The target is a DUF3576 domain-containing protein from a Gemmatimonadales bacterium.

Target sequence: MALSRSHTYLLLLLSFSAGACSGLVAGPESSSVTPVPASRDSAYVRSRRALQGEAFTLDVVDSAGGRLTGTRWPSASAQQGTSAACHVMVALQIQGNRNSSEVTSTSRWVAPGGMSDKAPTVCEKERSEVLDRTAQVLAPPAAP

Starting minibinder: SSEREERRRELRRLKAIVRALRRRAIYIYLNAGSDDELKQAVLQIIDILAVLEHRIQQAIEAQ

Computed backbone of the complex, before any changes:
């Protein structure tokens, strides 16, 4: 397969779409670290499960490098006029040894432009809540 | 109809191309190191492609 031909068609597609990119609104990146009292490999499996449980589509799955990314698209109900059409994007880096590990998450939201003035607040709340639930799956509270 | 099925197939092909490009762009972003100008430019491309991919999926479902 000739990669240059495929990239040419995709670059032309991107040129057409670039005229529409002025209509996107994006939130700033947010980073956090979740310590996991488990092996690096166990934390990776937990991370993959946590993202899939929050309806992320996994984009980059690199278990050897400890990297995992996902995109969460808006639900049909969130696409109605009362909710922002928030896309949530996350990148996880998992590092550690056999006994303990860390999951560093970097996330942000994106929405099409022309949304209401409340879209940044709504999308930031959704991003935060989704990532908080993800972190709870990674490191559940200790049993009493 | 066969026209609707062919249009749906074409949209799925387009979605696959957009997804492949978005995954490539994510890879560039993750490996860009401290080149902030490259990272920012690629991030905008990733975001455009994600919205486009979703709109193509919506178009598939509308067929």
């Amino acid at each position: 397969m000739a990669l240059s031909r495929s990239h040419t068609y995709l670059l032309l597609l991107l040129s057409f779409s670039a005229g529409a990119c002025s209509g996107l609104v994006a939130g700033p990146e947010s980073s956090s670290v979740t310590p996991v009292p488990a092996s690096r490999d166990s934390a990776y499996v937990r991370s993959r499960r946590a993202l899939q449980g929050e309806a992320f589509t996994l984009d980059v799955v690199d278990s050897a490098g400890g990297r995992l990314t996902g995109t969460r698209w808006p639900s049909a109900s969130a696409q109605q006029g009362t909710s922002a059409a928030c896309h949530v994007m996350v990148a996880l880096q998992i590092q550690g040894n056999r006994n303990s590990s860390e999951v560093t998450s970097t996330s942000r939201w994106v929405a099409p432009g022309g949304m209401s003035d409340k879209a940044p607040t709504v999308c930031e709340k959704e991003r935060s809540e989704v990532l908080d639930r993800t972190a709870q799956v990674l490191a559940p509270p200790a049993a009493p | 109809s066969s026209e609707r099925e062919e249009r749906r197939r074409e949209l799925r092909r387009l979605k696959a191309i957009v997804r492949a490009l978005r995954r490539r762009a994510i890879y560039i972003y993750l490996n860009a190191g401290s080149d902030d100008e490259l990272k920012q430019a690629v991030l905008q491309i990733i975001d455009i492609l994600a919205v486009l991919e979703h709109r193509i999926q919506q178009a598939i479902e509308a067929q």

Every structure and binding change here is a computer prediction, not a measurement.

## Position 22

The variant with R to K at position 22 gains predicted affinity. In the binder's first helix, R22 forms a salt bridge with target D59 and a hydrogen bond to target T71. Lysine keeps the bridge and rests against D59, but loses the hydrogen bond.

The binder also shifts. Its L30, I48 and E53 lose contact with target V60, L24 and W73 respectively, and E53 moves near the like charge of D59. These contacts don't explain the gain. The variant becomes the working design.

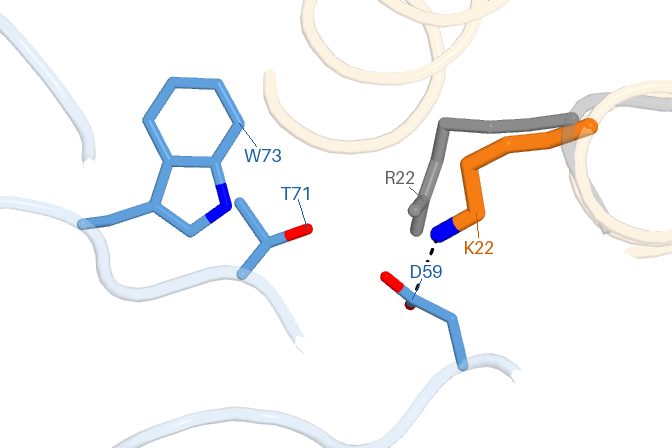
R to K at position 22 beside target D59, T71 and W73, with the old side chain gray, the new one orange and the target's residues blue. Each close-up shows one of several predicted models, with close polar atoms joined by dashes; some don't hold up in repeat predictions, and the text doesn't count them.

## Position 26

When I to L at position 26 is introduced, the predicted complex is much weaker. Binder I26, in the first helix, sits against target D59, V60 and T69. With leucine, no reliable binding mode emerges. The two side chains are the same size but branch differently, so shape probably matters here.

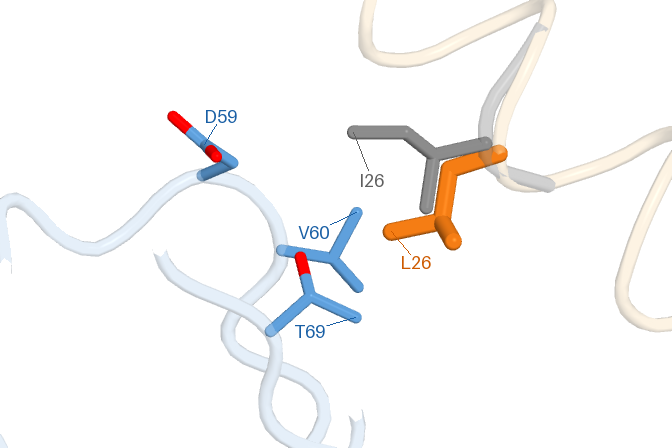
I to L at position 26, overlaid on the earlier pose, with target D59, V60 and T69.

## Position 19

Changing R to V at position 19 makes for a weaker binder in the prediction. Binder R19 reaches from the first helix to hydrogen-bond with the backbone of target L58 and form a salt bridge with D59. Valine, short and uncharged, makes no lasting contact, which likely accounts for the loss.

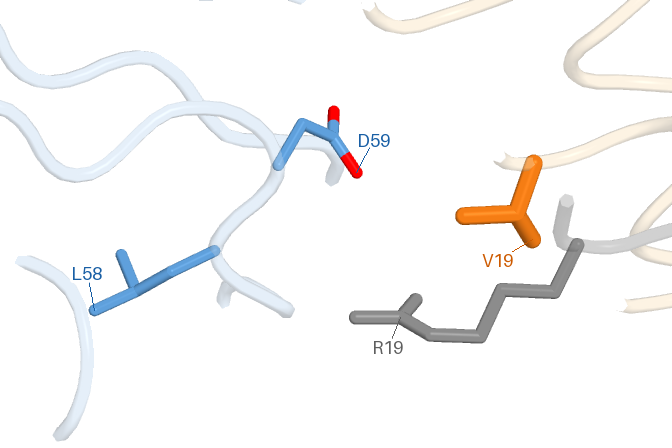
R to V at position 19, with target L58 and D59.

## Position 46

The variant with I to L at position 46 loses a great deal of predicted affinity. Binder I46, in the second helix, only grazes target M89, yet with leucine the binder's placement becomes uncertain. So light a contact doesn't explain the drop. Perhaps isoleucine helps the binder's own helices fit together.

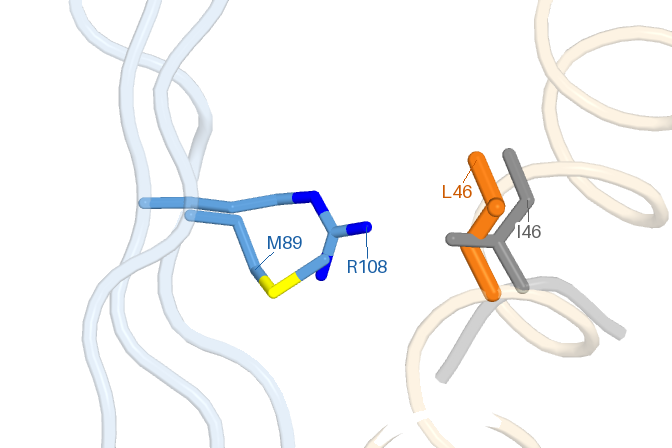
I to L at position 46, overlaid on the earlier pose, with target M89 and R108.

## Position 27

With Y to N at position 27, the modelled complex is about as tight as before. The ring of binder Y27 lies against target V60, which the smaller asparagine only brushes. The binder shifts, and its L30 leaves target T69. The ring appears dispensable, but with no gain the working design keeps Y27.

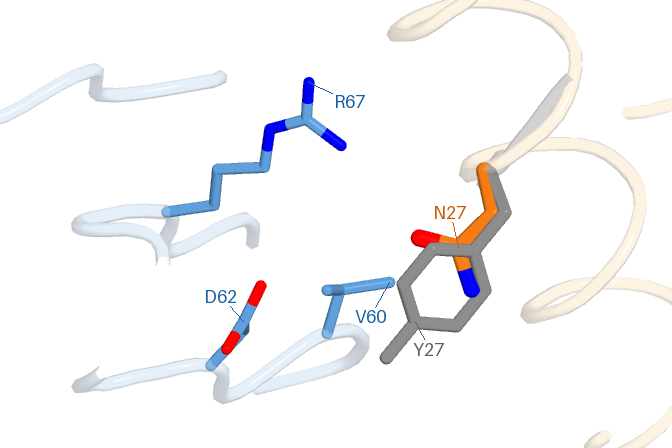
Y to N at position 27, with target V60, D62 and R67.

## Position 23

Swapping R to M at position 23 yields a far weaker predicted binder. Binder R23, in the first helix, donates a hydrogen bond to the backbone of target D59. With methionine, the complex has no dependable arrangement. Methionine is similarly long and flexible but neutral, suggesting that a positive, polar tip matters beside this acidic residue.

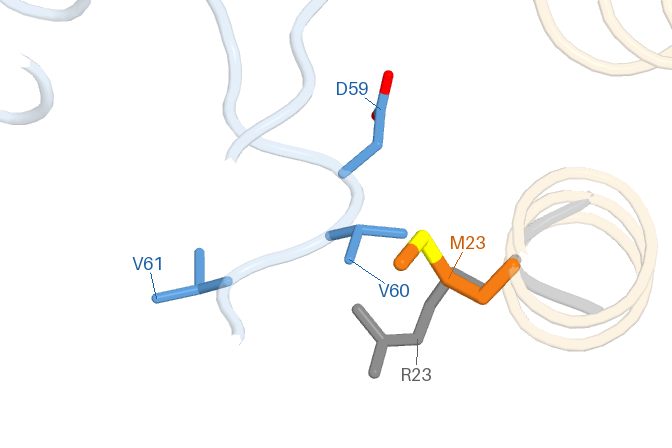
R to M at position 23, overlaid on the earlier pose, with target D59, V60 and V61.

## Position 43

The variant with L to W at position 43 shows a large drop in predicted affinity. Binder L43, in the second helix, leans on target R108. Tryptophan keeps that contact, reaches target M89 and hydrogen-bonds to target E29, while binder L21 meets target L13. The added contacts don't explain the loss, though the bulky ring may be hard to accommodate.

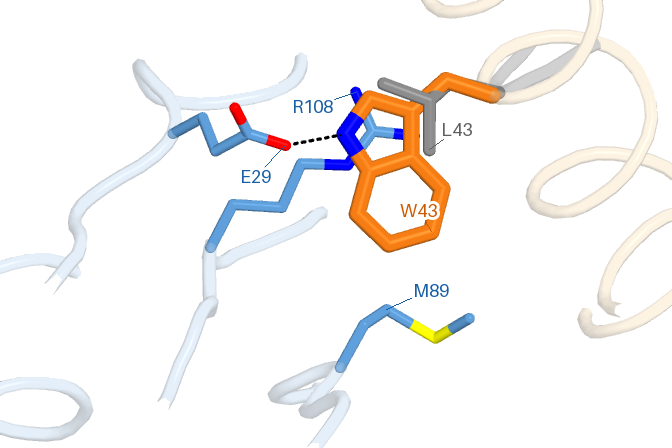
L to W at position 43, with target E29, M89 and R108.

## Position 47

When D to N at position 47 is introduced, the computed complex is far weaker. Binder D47, in the second helix, forms a salt bridge with target R108 and touches V110. Asparagine leaves the binding geometry in doubt. Since it has nearly the same shape as aspartate, the missing negative charge is the likely cause.

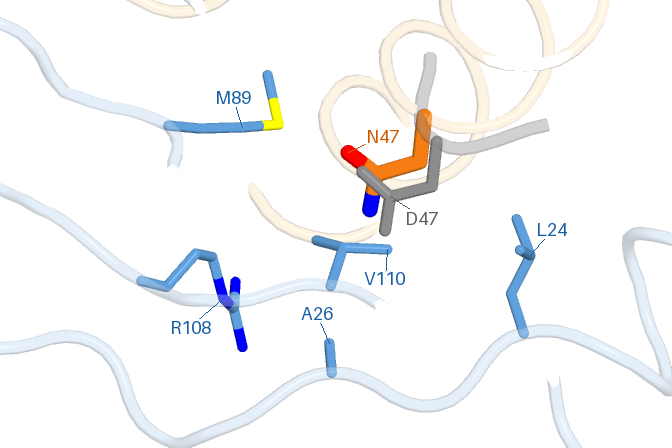
D to N at position 47, with target L24, A26, M89, R108 and V110.

## Position 48

Changing I to P at position 48 gives a stronger predicted binder. In the working design, binder I48 contacts target C21. Proline instead nestles against target L24, restoring a contact the starting design had at this position. Proline usually strains a helix, but its compact, nonpolar ring may suit this spot. The edit joins K22 in the working design.

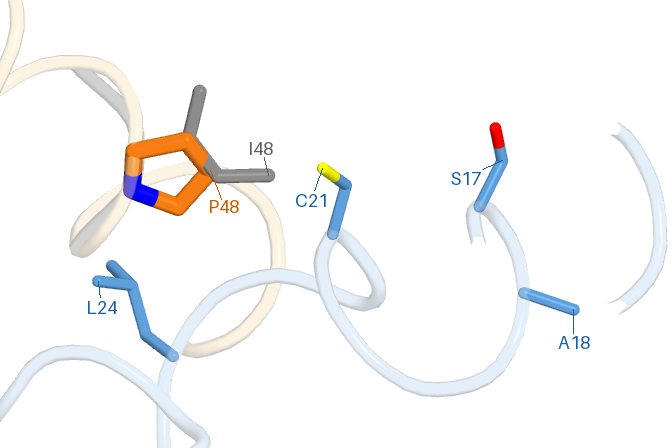
I to P at position 48, with target S17, A18, C21 and L24.

## Position 50

The variant with A to S at position 50 suffers a steep fall in predicted affinity. Binder A50, in the second helix, lightly touches target W73 and M89. With serine the binder shifts, position 50 skims target Q79 instead, and binder L30 loses target R67. A hydroxyl may be unwelcome among nonpolar neighbors, and serine also favors a helix less than alanine does.

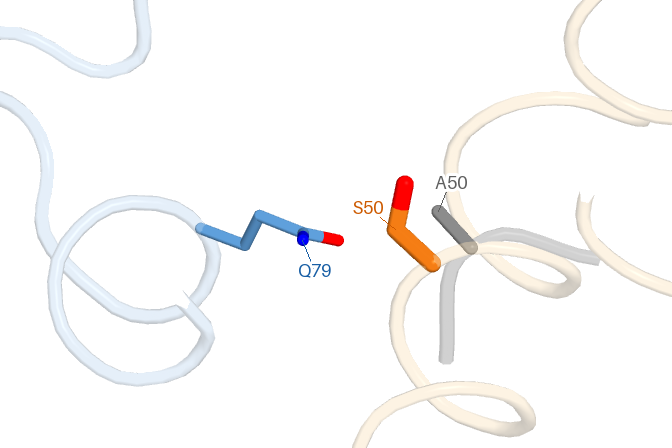
A to S at position 50, with the old binder overlaid on the new pose and target Q79 drawn.

## Position 23 again

With R to K at position 23, the predicted complex is essentially no tighter or looser. Arginine's hydrogen bond to the backbone of target D59 gives way to lysine lying against that residue, and binder L30 regains target V60. Together with the methionine result, this suggests that positive charge matters more than the particular hydrogen bond. The working design keeps R23.

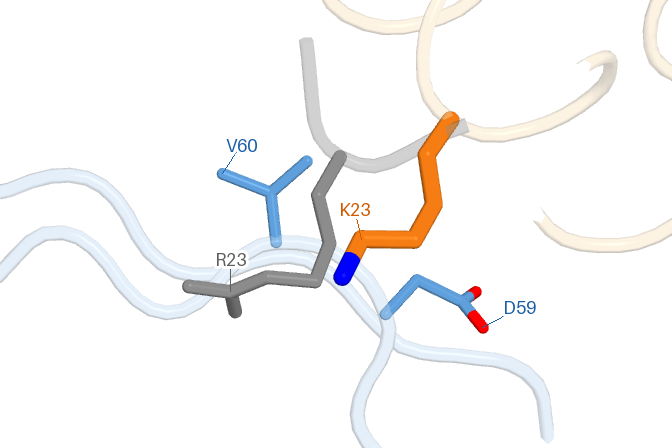
R to K at position 23, with target D59 and V60.

## Position 43 again

Changing L to E at position 43 leaves the binder weaker in the prediction. Glutamate keeps leucine's contact with target R108 and adds a salt bridge to it, but also lands near the negative target E29. Repulsion may outweigh the new bridge. Since tryptophan also loses, a mid-sized nonpolar side chain seems to suit this position.

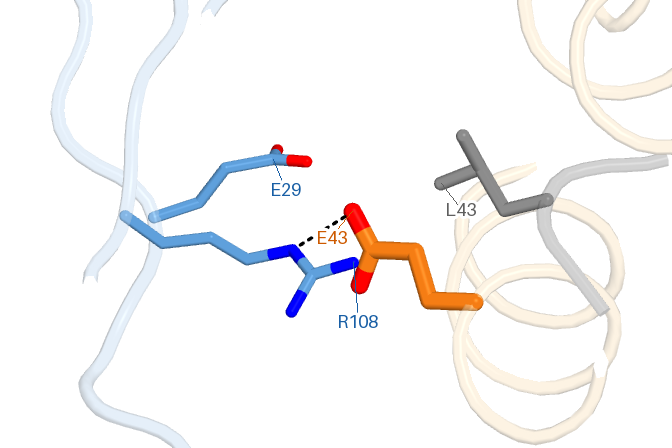
L to E at position 43, with target E29 and R108.

## Position 30

The variant with L to G at position 30 gives up much of its predicted affinity. Binder L30, in the first helix, covers target R67 and T69. Glycine has no side chain and keeps only a faint contact with R67. The lost packing, perhaps along with a floppier helix, is a plausible cause.

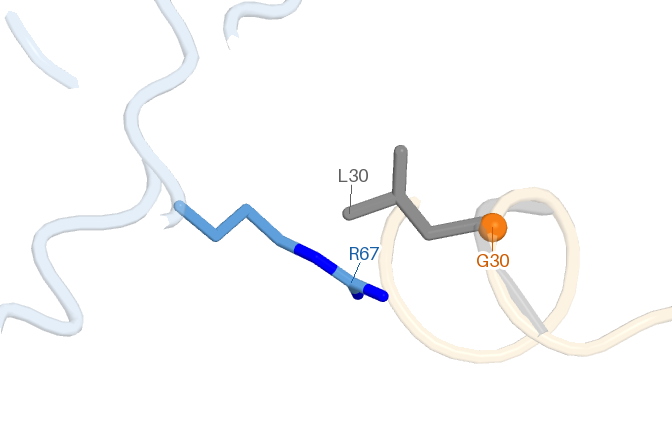
L to G at position 30, with the old binder overlaid on the new pose and target R67 drawn.

## Position 47 again

When D to F at position 47 is introduced, the modelled complex is much weaker. Phenylalanine keeps aspartate's contact with target V110 and adds H87 and M89, but loses the salt bridge to R108.

The binder shifts, so that its Y29 hydrogen-bonds to target R108, its K39 pairs with target E29 and its Q44 meets target L24. Meanwhile, binder R19, N31 and V51 lose their links to target D59, R67 and L24 respectively. As with asparagine, the missing charge looks costly, and extra packing doesn't make up for it.

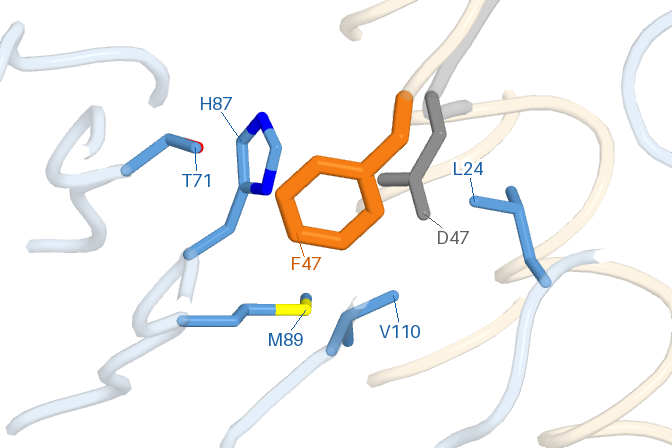
D to F at position 47, with the old binder overlaid on the new pose and target L24, T71, H87, M89 and V110 drawn.

## Position 1

Changing S to M at position 1 produces a predicted binder of about equal strength. Neither residue makes lasting contact with the target from this loop at the binder's tip, which likely explains the indifference. The working design keeps S1.

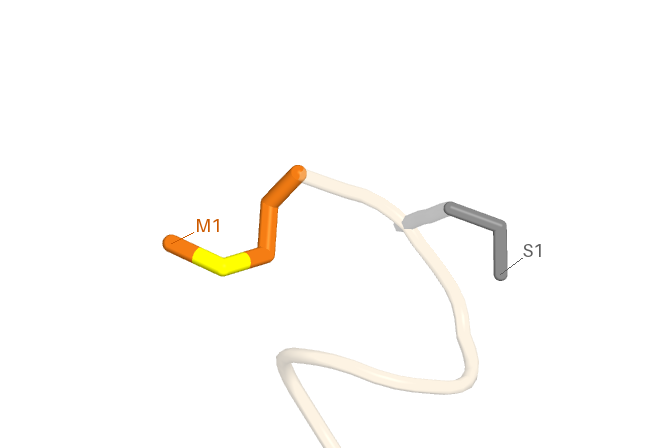
S to M at position 1, with the old binder overlaid on the new pose and no target residue near enough to draw.

## Position 54

The variant with H to R at position 54 loses heavily in predicted affinity. Binder H54, in the second helix, rests against target W73. With arginine, no convincing placement is found. A compact ring may fit against the tryptophan better than a long, charged chain does.

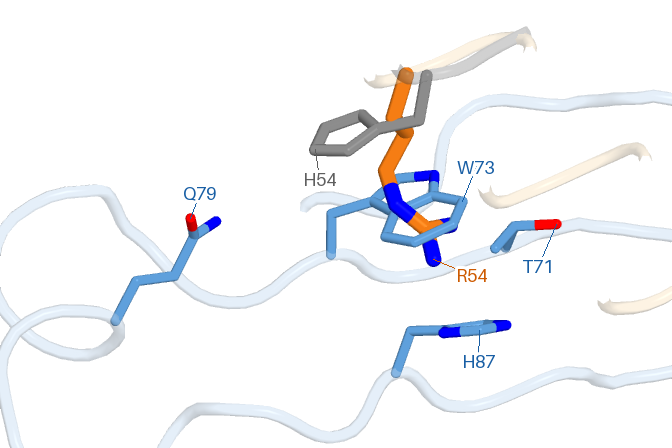
H to R at position 54, overlaid on the earlier pose, with target T71, W73, Q79 and H87.

## Position 26 again

With I to V at position 26, the predicted complex is far weaker, and its arrangement is uncertain. Valine branches like isoleucine but has one carbon fewer to lay against target D59, V60 and T69. Given the leucine result, this patch seems to need both isoleucine's reach and its shape.

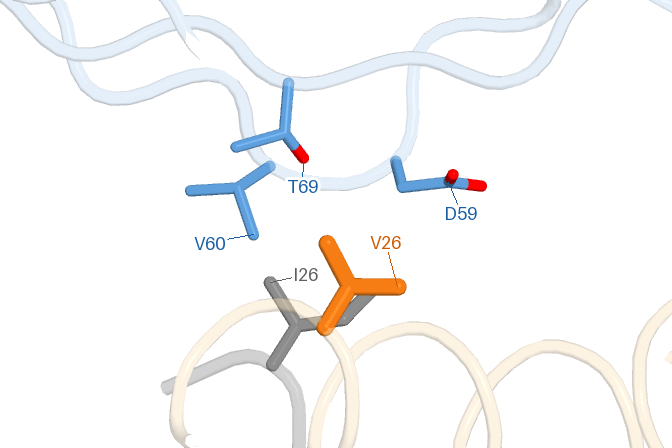
I to V at position 26, with target D59, V60 and T69.

## Position 48 again

Changing P to A at position 48 leaves a weaker predicted binder. Where proline sits snugly against target L24, alanine only brushes L24 and A20. Alanine is the better helix former, so proline's edge over both it and isoleucine may come from the ring's fit or from a local bend in the backbone.

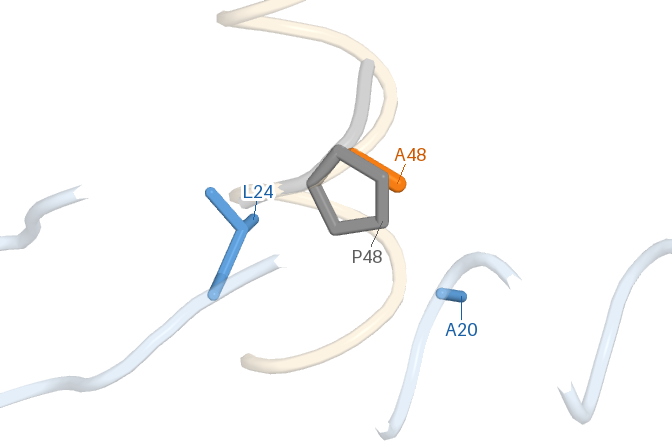
P to A at position 48, with target A20 and L24.

## Position 50 again

The variant with A to G at position 50 drops sharply in predicted affinity. Glycine removes the methyl group that grazes target W73 and M89, and no trustworthy binding mode remains. Serine and glycine both give up alanine's nonpolar tip and its strong preference for a helix, so either could underlie the losses.

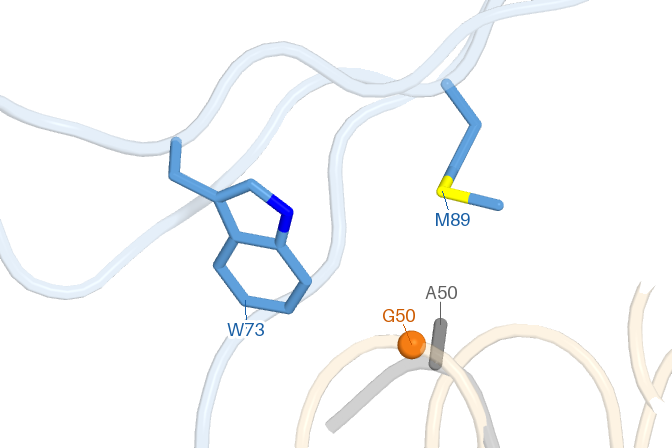
A to G at position 50, overlaid on the earlier pose, with target W73 and M89.

## What the target wants

The best design carries two edits, R to K at position 22 and I to P at position 48. It is predicted to bind far better than the starting design, with a confidently modelled interface.

Final sequence: SSEREERRRELRRLKAIVRALKRRAIYIYLNAGSDDELKQAVLQIIDPLAVLEHRIQQAIEAQ

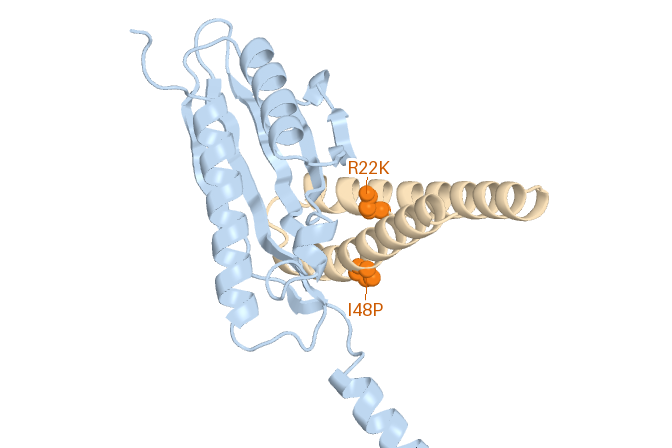
The final complex, with the target pale blue, the binder pale orange and the side chains that differ from the start as orange spheres.

On the binder's first helix, the predictions favor positive charges around target D59: arginine at 19, lysine at 22, and either at 23. Next to these, they favor isoleucine at 26 against target D59, V60 and T69, and leucine at 30 over target R67 and T69. Binder Y29 and N31 hydrogen-bond to target E29 and R67, though neither is tested by an edit. Positions 1 and 27 each tolerate the one change tried.

On the second helix, they favor aspartate at 47 to pair with target R108, with leucine at 43 alongside. They also prefer proline at 48 against target L24 and histidine at 54 against target W73. Isoleucine at 46 and alanine at 50 are worth keeping despite their light contacts.

The predictions argue against removing the charges at 19, 23 or 47, putting a bulky ring or an acid at 43, and placing glycine at 30 or 50. Even conservative swaps at 26, 46 and 50 are costly, and extra contacts alone are no sign of a tighter predicted complex.